Target, cell wall protein PhiA from Clonostachys: MKLDLLAAVLATASTALAVPAPWEAFKLRAVSDSNAQLNGQFLKAKTGRYYFGPDPSNPVCEGGSQDDGTFYLKDGSVFFYNTNPSVTPQQMFTDRSGMGMGVTGYIDQGSPLPRYAEVTGWAFNIQSRLNIYGNEWYACPHPATNSWSIWVYSPNPNPGHNQGCIKISLERIAASNPLSCTYSK

Starting design, an 89-residue minibinder: MARRLSPEERERIRRRAIEVARRLEEEAKRRGPDGEVEWMAKMALFQLEHPDEYEDSLAFYAPMFIEKFSEDGSEAARELVRLLRRYMQ

Predicted complex (target, then binder):
Amino acid sequence: MKLDLLAAVLATASTALAVPAPWEAFKLRAVSDSNAQLNGQFLKAKTGRYYFGPDPSNPVCEGGSQDDGTFYLKDGSVFFYNTNPSVTPQQMFTDRSGMGMGVTGYIDQGSPLPRYAEVTGWAFNIQSRLNIYGNEWYACPHPATNSWSIWVYSPNPNPGHNQGCIKISLERIAASNPLSCTYSK
Amino acid sequence: MARRLSPEERERIRRRAIEVARRLEEEAKRRGPDGEVEWMAKMALFQLEHPDEYEDSLAFYAPMFIEKFSEDGSEAARELVRLLRRYMQ
Repeated sequence: MKLDLLAAVLATASTALAVPAPWEAFKLRAVSDSNAQLNGQFLKAKTGRYYFGPDPSNPVCEGGSQDDGTFYLKDGSVFFYNTNPSVTPQQMFTDRSGMGMGVTGYIDQGSPLPRYAEVTGWAFNIQSRLNIYGNEWYACPHPATNSWSIWVYSPNPNPGHNQGCIKISLERIAASNPLSCTYSK
Repeated sequence: MARRLSPEERERIRRRAIEVARRLEEEAKRRGPDGEVEWMAKMALFQLEHPDEYEDSLAFYAPMFIEKFSEDGSEAARELVRLLRRYMQ
């Protein structure tokens, strides 16, 4: 019966949908009308957080090395690009509570979350800018390391008690030849 | 040495971490414009003071706290890193 064969093929295809395709991979580029040094930098990640800046990120990649954070979006969640099904996906979270102030980082999927953490609701708007429920970003400067941290926007101009934060967008840029990488925690 | 802390040891470490986190928050508030140390000390303090509700949050945030406090490098920050590593193990 051809139906039984088709059912088996469809079950196999459903397993294949668990990993991203290379054309789904993107980088996130800072867009700033007010800071030319920050504008155009690509988001990196290390030690559980995202940043812009000169320090290398040093993810562990298959088949090479890669400095920029490389991501994909699935079902409202942002993950680091990785096609190895044995690797626990690492996903973006934010804590928009009064205590969390929009702190944004990443965790292994399935880990216990902070009390008010959100891992879903991520989307791109019509200008290809990353947001959670329409909220974009602050970038906060860290002069000692010449770097910037990112925070989901709120009316609080000093997220994480940082001074000098500016509003930015994170623009989706297609990743060329993305590598499967695991980012440090 | 045991891999796990006894409940008594864990509670002693928690109480000490609360004292050190409070001191670090006070010191960071006085030092000036880089407020992330103060902010994280406040978070750690609150989560340590409310373990019934915030144990999962503390376990999640502890690596972030440890990274930032290690970068700070003050005596209180270094002691808090040591205590958090013990408490989370």

The site combines strands and loops of PhiA. On binder helix 2, Glu36 pairs with target Arg49, Glu38 meets target His161, and Trp39 lies between the target loops carrying Met99 and Gly160. Binder Met43 and Phe46 rest against target Met99. Along binder helix 3, Tyr54 and Ser57 meet target Arg115, while Phe60, Tyr61 and Met64 cover a largely nonpolar patch that includes target Phe93, Val103, Ile107 and Pro114. Binder Glu67 reaches target Thr47.

All structures and outcomes here are computed predictions, with nothing measured at the bench. Each mutant carries substitutions in the binder and is compared with the working design, the best so far.

## Mutant 1

What does E36M+Y61V do to the starting design?

Result: It underperforms badly in silico, with no reliable placement on PhiA. Methionine cannot reproduce binder Glu36's salt bridge to target Arg49, and valine lacks the hydroxyl that links binder Tyr61 to target Asp95. Either substitution could be responsible.

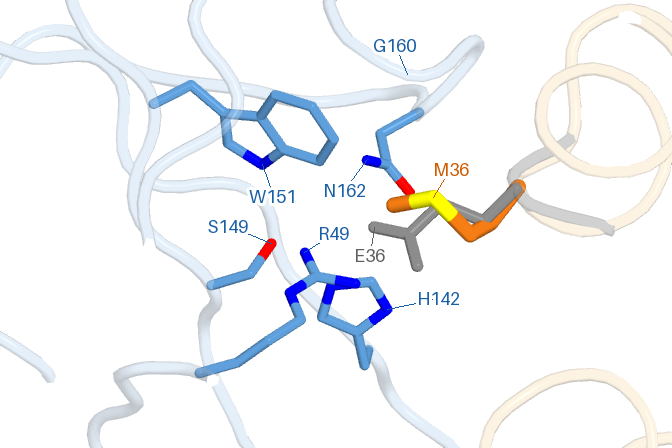
E36M overlaid on the earlier pose near target Arg49, Trp151 and Asn162, with the old side chain gray, the new one orange and target residues blue. Dashes in these pictures mark polar contacts in a single prediction; the text follows the consensus of the predictions, so the two can differ.

## Mutant 2

How does W39I, on helix 2, fare?

Result: In silico it underperforms by a wide margin, and no dependable complex emerges. Binder Trp39 touches target Gly100, Met101, Val103, Trp151, Gly160 and His161, and hydrogen-bonds to the backbone of target Met99. Isoleucine is also hydrophobic, but it has no side-chain donor and is probably too small to span this pocket.

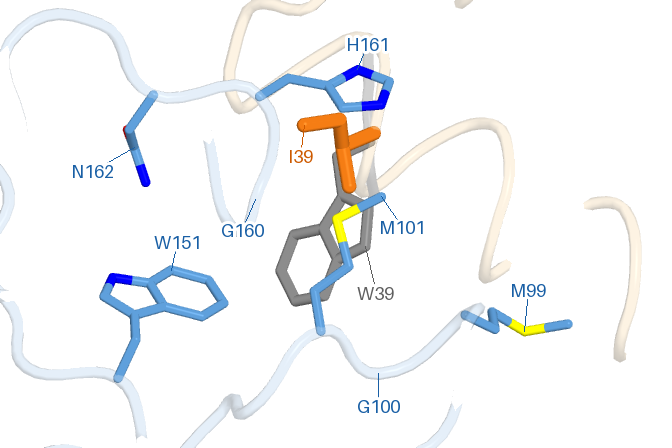
W39I overlaid on the earlier pose, among target Met99, Trp151 and His161.

## Mutant 3

What follows from E36H+D56S?

Result: The pair greatly underperforms in silico, leaving the binder's position uncertain. Binder Asp56 only grazes target Pro112 and Leu113, so suspicion falls on position 36, where histidine offers target Arg49 no negative charge. The two effects are not separated here.

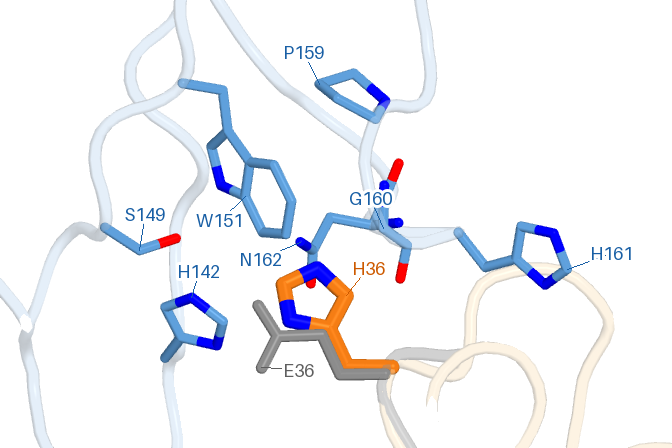
E36H overlaid on the earlier pose, beside target His142, Trp151 and Asn162.

## Mutant 4

How does D34Q+E36Q, which replaces two acids with amides, compare?

Result: It underperforms heavily in silico and yields no trustworthy pose. Binder Asp34 sits in a loop without lasting target contact. The likelier cause is binder Gln36, which keeps glutamate's length and can form hydrogen bonds, but cannot make a salt bridge.

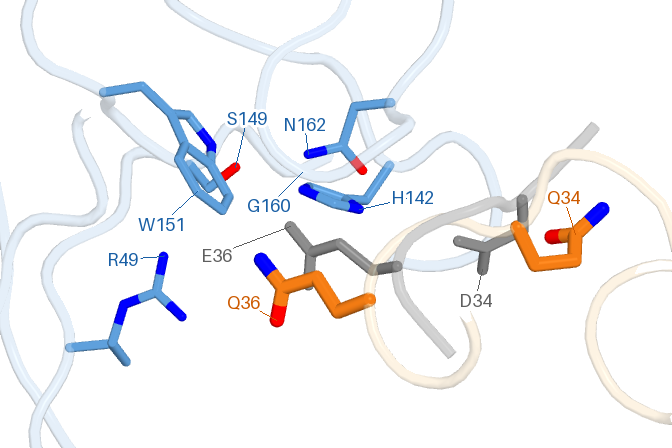
D34Q+E36Q, with target Arg49, His142 and Asn162.

## Mutant 5

What is the effect of S57D, on helix 3?

Result: This mutant outperforms the starting design in silico and becomes the working design. Binder Asp57 keeps serine's hydrogen bond to the backbone of target Arg115 and adds contact with target Pro114. The extra contact may help, as may a negative charge near arginine, although no salt bridge appears.

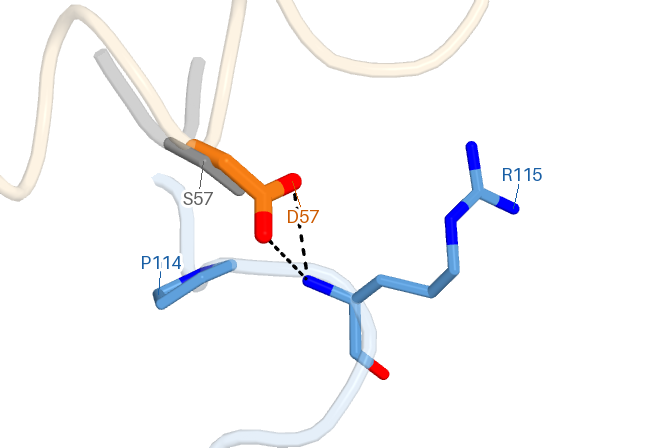
S57D beside target Pro114 and Arg115.

## Mutant 6

Where does E38K+D57P stand against the working design?

Result: It falls far behind, underperforming in silico. Binder Lys38 still touches target His161 but loses glutamate's hydrogen bond to it. Binder Pro57 stays against target Pro114 but has no bond to the backbone of target Arg115, and binder Glu53 loses its backbone hydrogen bond to that arginine too. These losses, or proline distorting helix 3, may explain the drop.

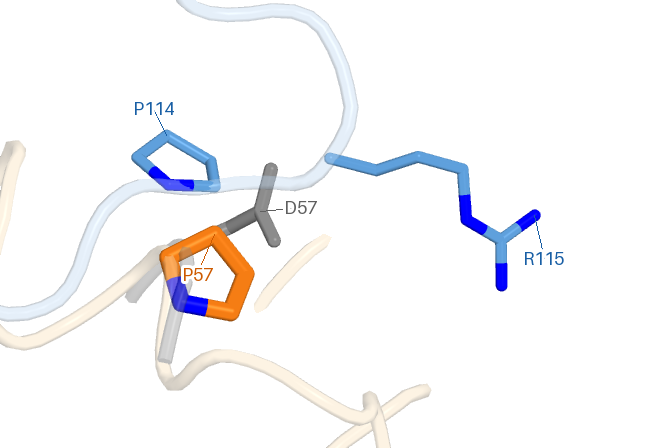
D57P beside target Pro114 and Arg115.

## Mutant 7

What happens with E36L+Y61F?

Result: The mutant underperforms severely in silico and cannot be placed reliably. Phenylalanine keeps binder Tyr61's ring while giving up its hydrogen bond to target Asp95. Leucine at binder position 36 removes the polar links to target Arg49 and Asn162, plausibly the greater loss.

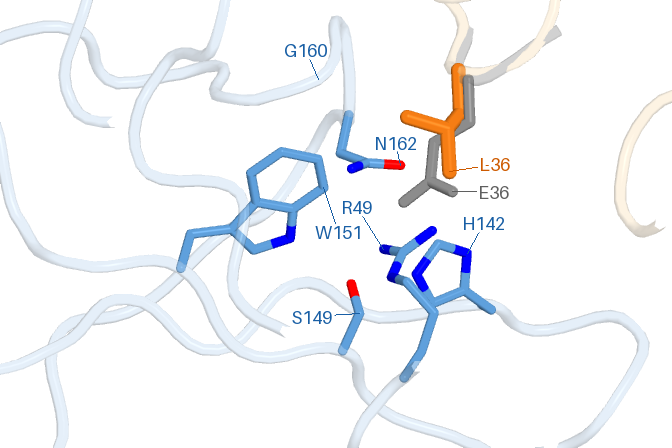
E36L overlaid on the earlier pose, near target Arg49, Trp151 and Asn162.

## Mutant 8

How does E67D, a shorter acid on helix 3, perform?

Result: It roughly matches the working design in silico and is not kept. Binder Glu67 rests on target Thr47, whereas Asp67 hardly reaches it. That contact seems to contribute little at this stage.

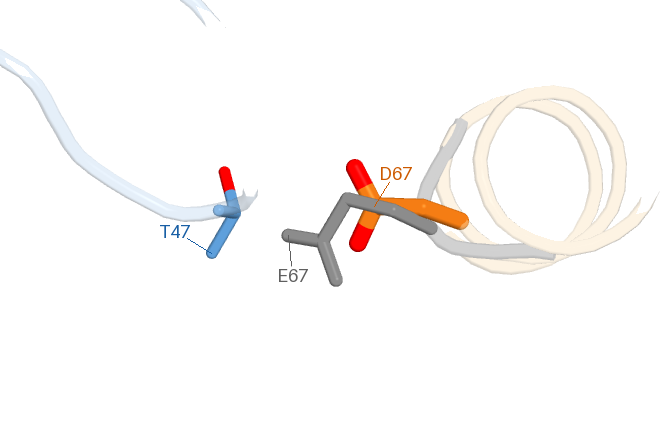
E67D next to target Thr47.

## Mutant 9

What does E36Q do alone?

Result: By itself it underperforms sharply in silico, with no convincing complex. Binder Glu36 lies against target His142 and Trp151, hydrogen-bonds to target Asn162 and pairs with target Arg49. Glutamine has nearly the same shape, which points to the charge as the missing ingredient. This substitution would suffice to explain mutant 4.

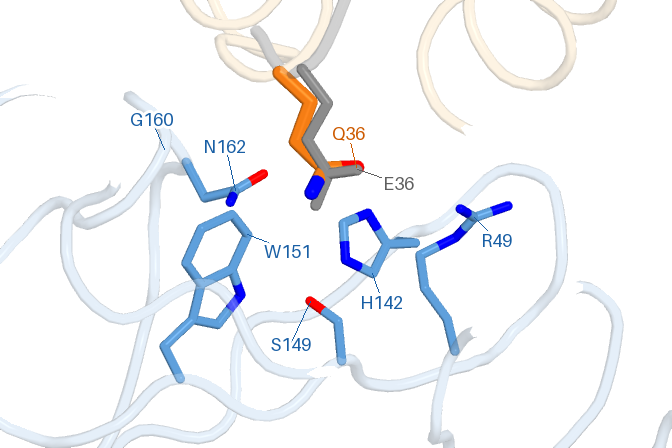
E36Q among target Arg49, His142, Trp151 and Asn162.

## Mutant 10

How does E36D, which keeps the charge, fare?

Result: In silico it greatly underperforms, and its placement is unresolved. Aspartate is one methylene shorter, so its carboxylate probably cannot reach target Arg49 and Asn162 from the same spot on the helix. Length appears to matter along with charge.

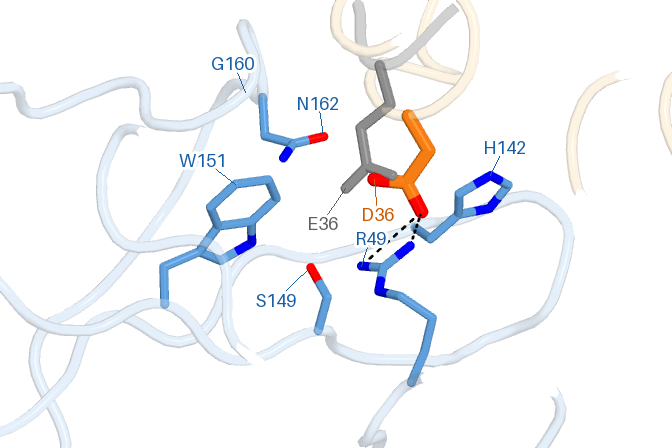
E36D among target Arg49, His142, Trp151 and Asn162.

## Mutant 11

What comes of F46E+F60A, which replaces two aromatic rings?

Result: The pair outperforms the working design in silico, and both substitutions are carried forward. Binder Glu46 only brushes target Met99, and binder Ala60 keeps target Pro114 while losing Phe93 and Ile107. Elsewhere, binder Glu53 trades a backbone hydrogen bond for a salt bridge with target Arg115, binder Asp56 settles against target Pro112, and binder Glu38 loses its hydrogen bond to target His161. Less bulk may let helix 3 sit better, but neither substitution can be credited alone.

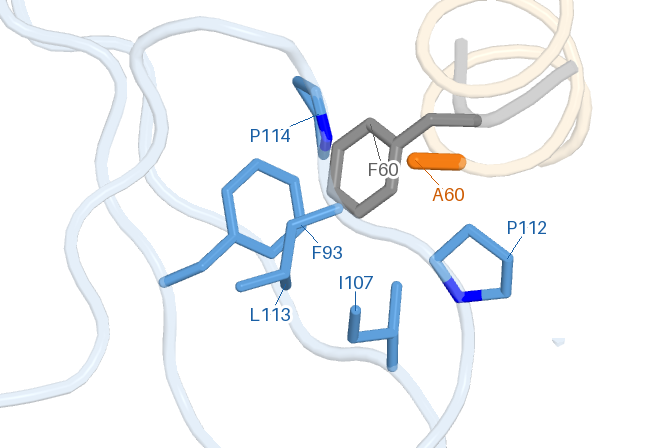
F60A facing target Phe93, Ile107 and Pro114.

## Mutant 12

What is the outcome of G35Q+E36S?

Result: It underperforms drastically in silico, with no credible pose. Serine is short and neutral, so it cannot replace binder Glu36 opposite target Arg49. Glutamine also adds bulk where binder Gly35 skims target Gly160 and His161, though its share of the effect is unknown.

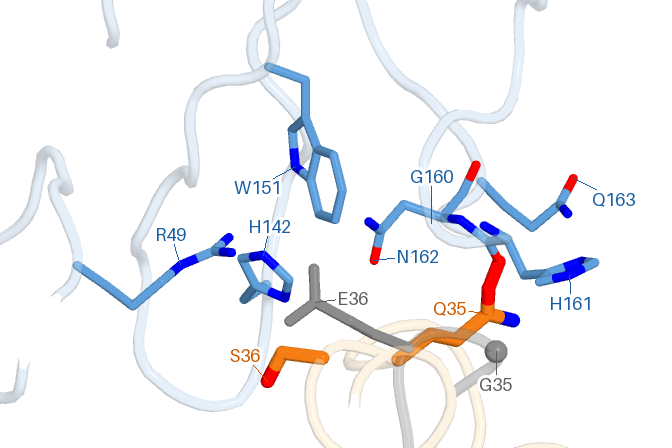
G35Q+E36S near target Arg49, Gly160, His161 and Asn162.

## Mutant 13

How does G35S compare?

Result: The two designs are about level in silico, so binder Gly35 stays. Serine makes the same faint contact with target Gly160 and His161. Binder Asp34 now touches that histidine and binder Glu38 regains its hydrogen bond to it, showing that added contacts need not improve a design.

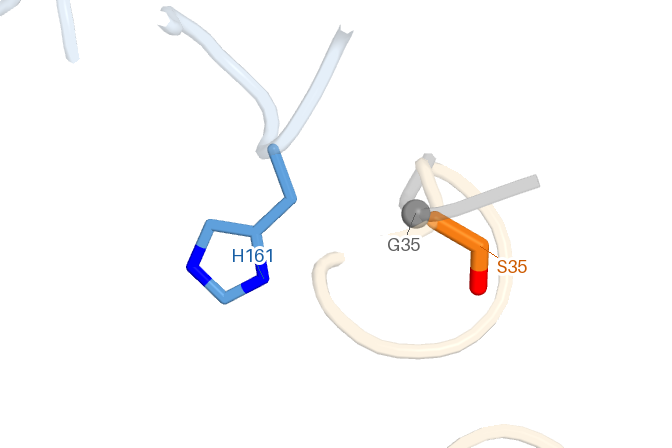
G35S next to target His161.

## Mutant 14

What does D56A, on helix 3, change?

Result: In silico it outperforms the working design and takes its place. Binder Ala56 still rests on target Pro112. Further along, binder Ala60 reaches target Phe93, binder Pro63 meets target Thr47, and binder Met64 forms a backbone-to-backbone hydrogen bond with that threonine. Binder Tyr61 loses its bond to target Asp95. Alanine favors helices and suits a nonpolar proline neighbor, which may help the whole helix settle.

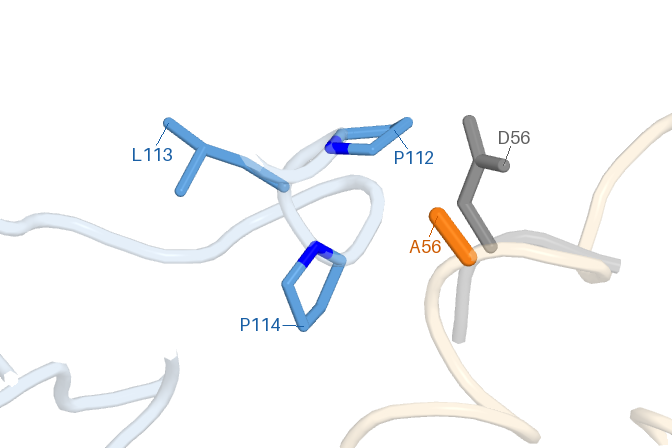
D56A beside target Pro112, Leu113 and Pro114.

## Mutant 15

How does the design respond to A60Y?

Result: It underperforms by a large margin in silico. Binder Tyr60 keeps target Phe93 and Pro114, adds target Ile107 and hydrogen-bonds to the backbone of target Gly48. However, binder Tyr61 loses target Phe93 and Val103, and binder Trp39 loses target Gly100. The new side chain seems to gain its contacts by displacing other parts of the interface.

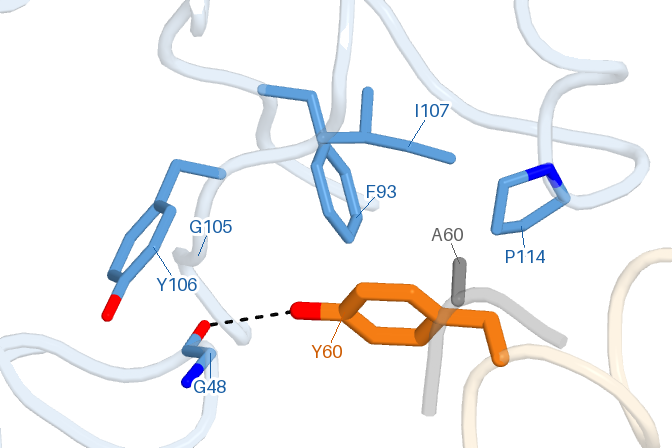
A60Y among target Gly48, Phe93, Ile107 and Pro114.

## Mutant 16

What results from E36P+A56L?

Result: This pair strongly underperforms in silico and has no dependable placement. Proline removes binder Glu36's links to target Arg49 and Asn162 and may disturb helix 2. Leucine could crowd target Pro112, but the sensitivity of position 36 prevents a separate verdict on it.

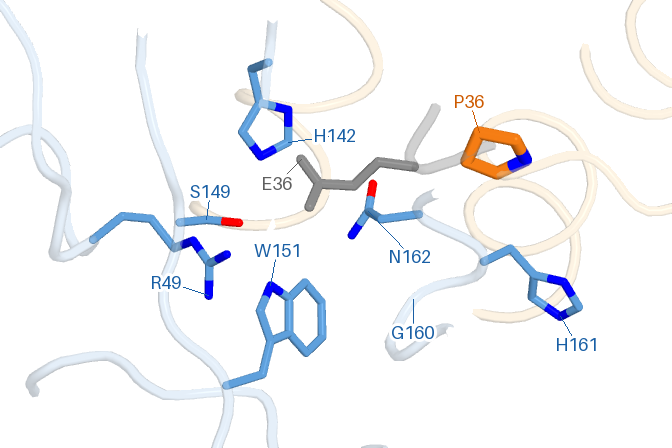
E36P near target Arg49, Trp151 and Asn162.

## Mutant 17

What does the charge reversal E46R do?

Result: It performs on a par with the working design in silico and is not adopted. Binder Arg46 lies against target Met99, as Glu46 now does, and binder Glu38 recovers its hydrogen bond to target His161. The sign of the charge at position 46 appears unimportant.

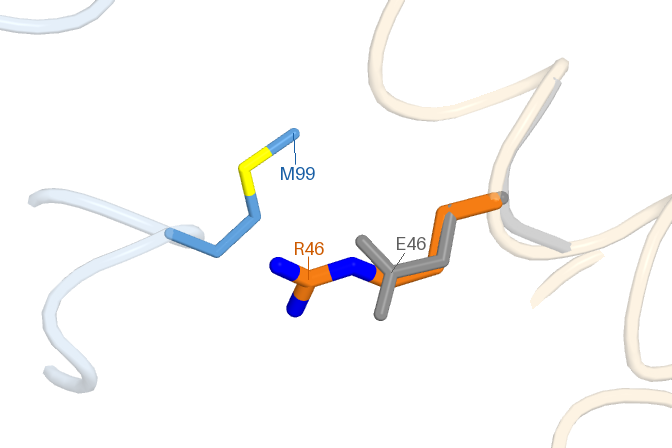
E46R next to target Met99.

## What the predictions favor

The best design is mutant 14, which carries F46E+D56A+S57D+F60A and far outperforms the starting design in silico.

Final sequence: MARRLSPEERERIRRRAIEVARRLEEEAKRRGPDGEVEWMAKMALEQLEHPDEYEADLAAYAPMFIEKFSEDGSEAARELVRLLRRYMQ

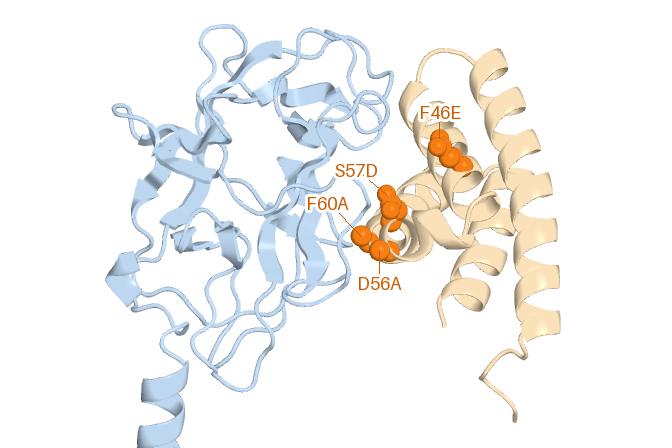
The final complex, with PhiA pale blue, the binder pale orange and side chains that differ from the start as orange spheres.

On binder helix 2, the predictions favor glutamate at 36 and tryptophan at 39. Glutamate appears to supply both the charge and the reach for target Arg49 and Asn162, since even glutamine and aspartate sharply weaken predicted binding. Tryptophan offers a broad ring and a hydrogen bond between the target's Met99 and Gly160 loops, though isoleucine is the only alternative tried.

On binder helix 3, they favor alanine at 56 against target Pro112 and aspartate at 57 by target Pro114 and Arg115. Alanine is much preferred to tyrosine at 60, apparently letting binder Tyr61 lie against target Phe93 and Val103. Binder Glu53 pairs with target Arg115 and binder Met64 contacts target Thr47, Arg49 and Val103, but positions 53, 61 and 64 are never varied alone.

Binder positions 35, 46 and 67 are more forgiving, accepting serine, arginine and aspartate respectively. The changes to avoid are replacing Glu36, shrinking Trp39, putting tyrosine at 60, and combining lysine at 38 with proline at 57.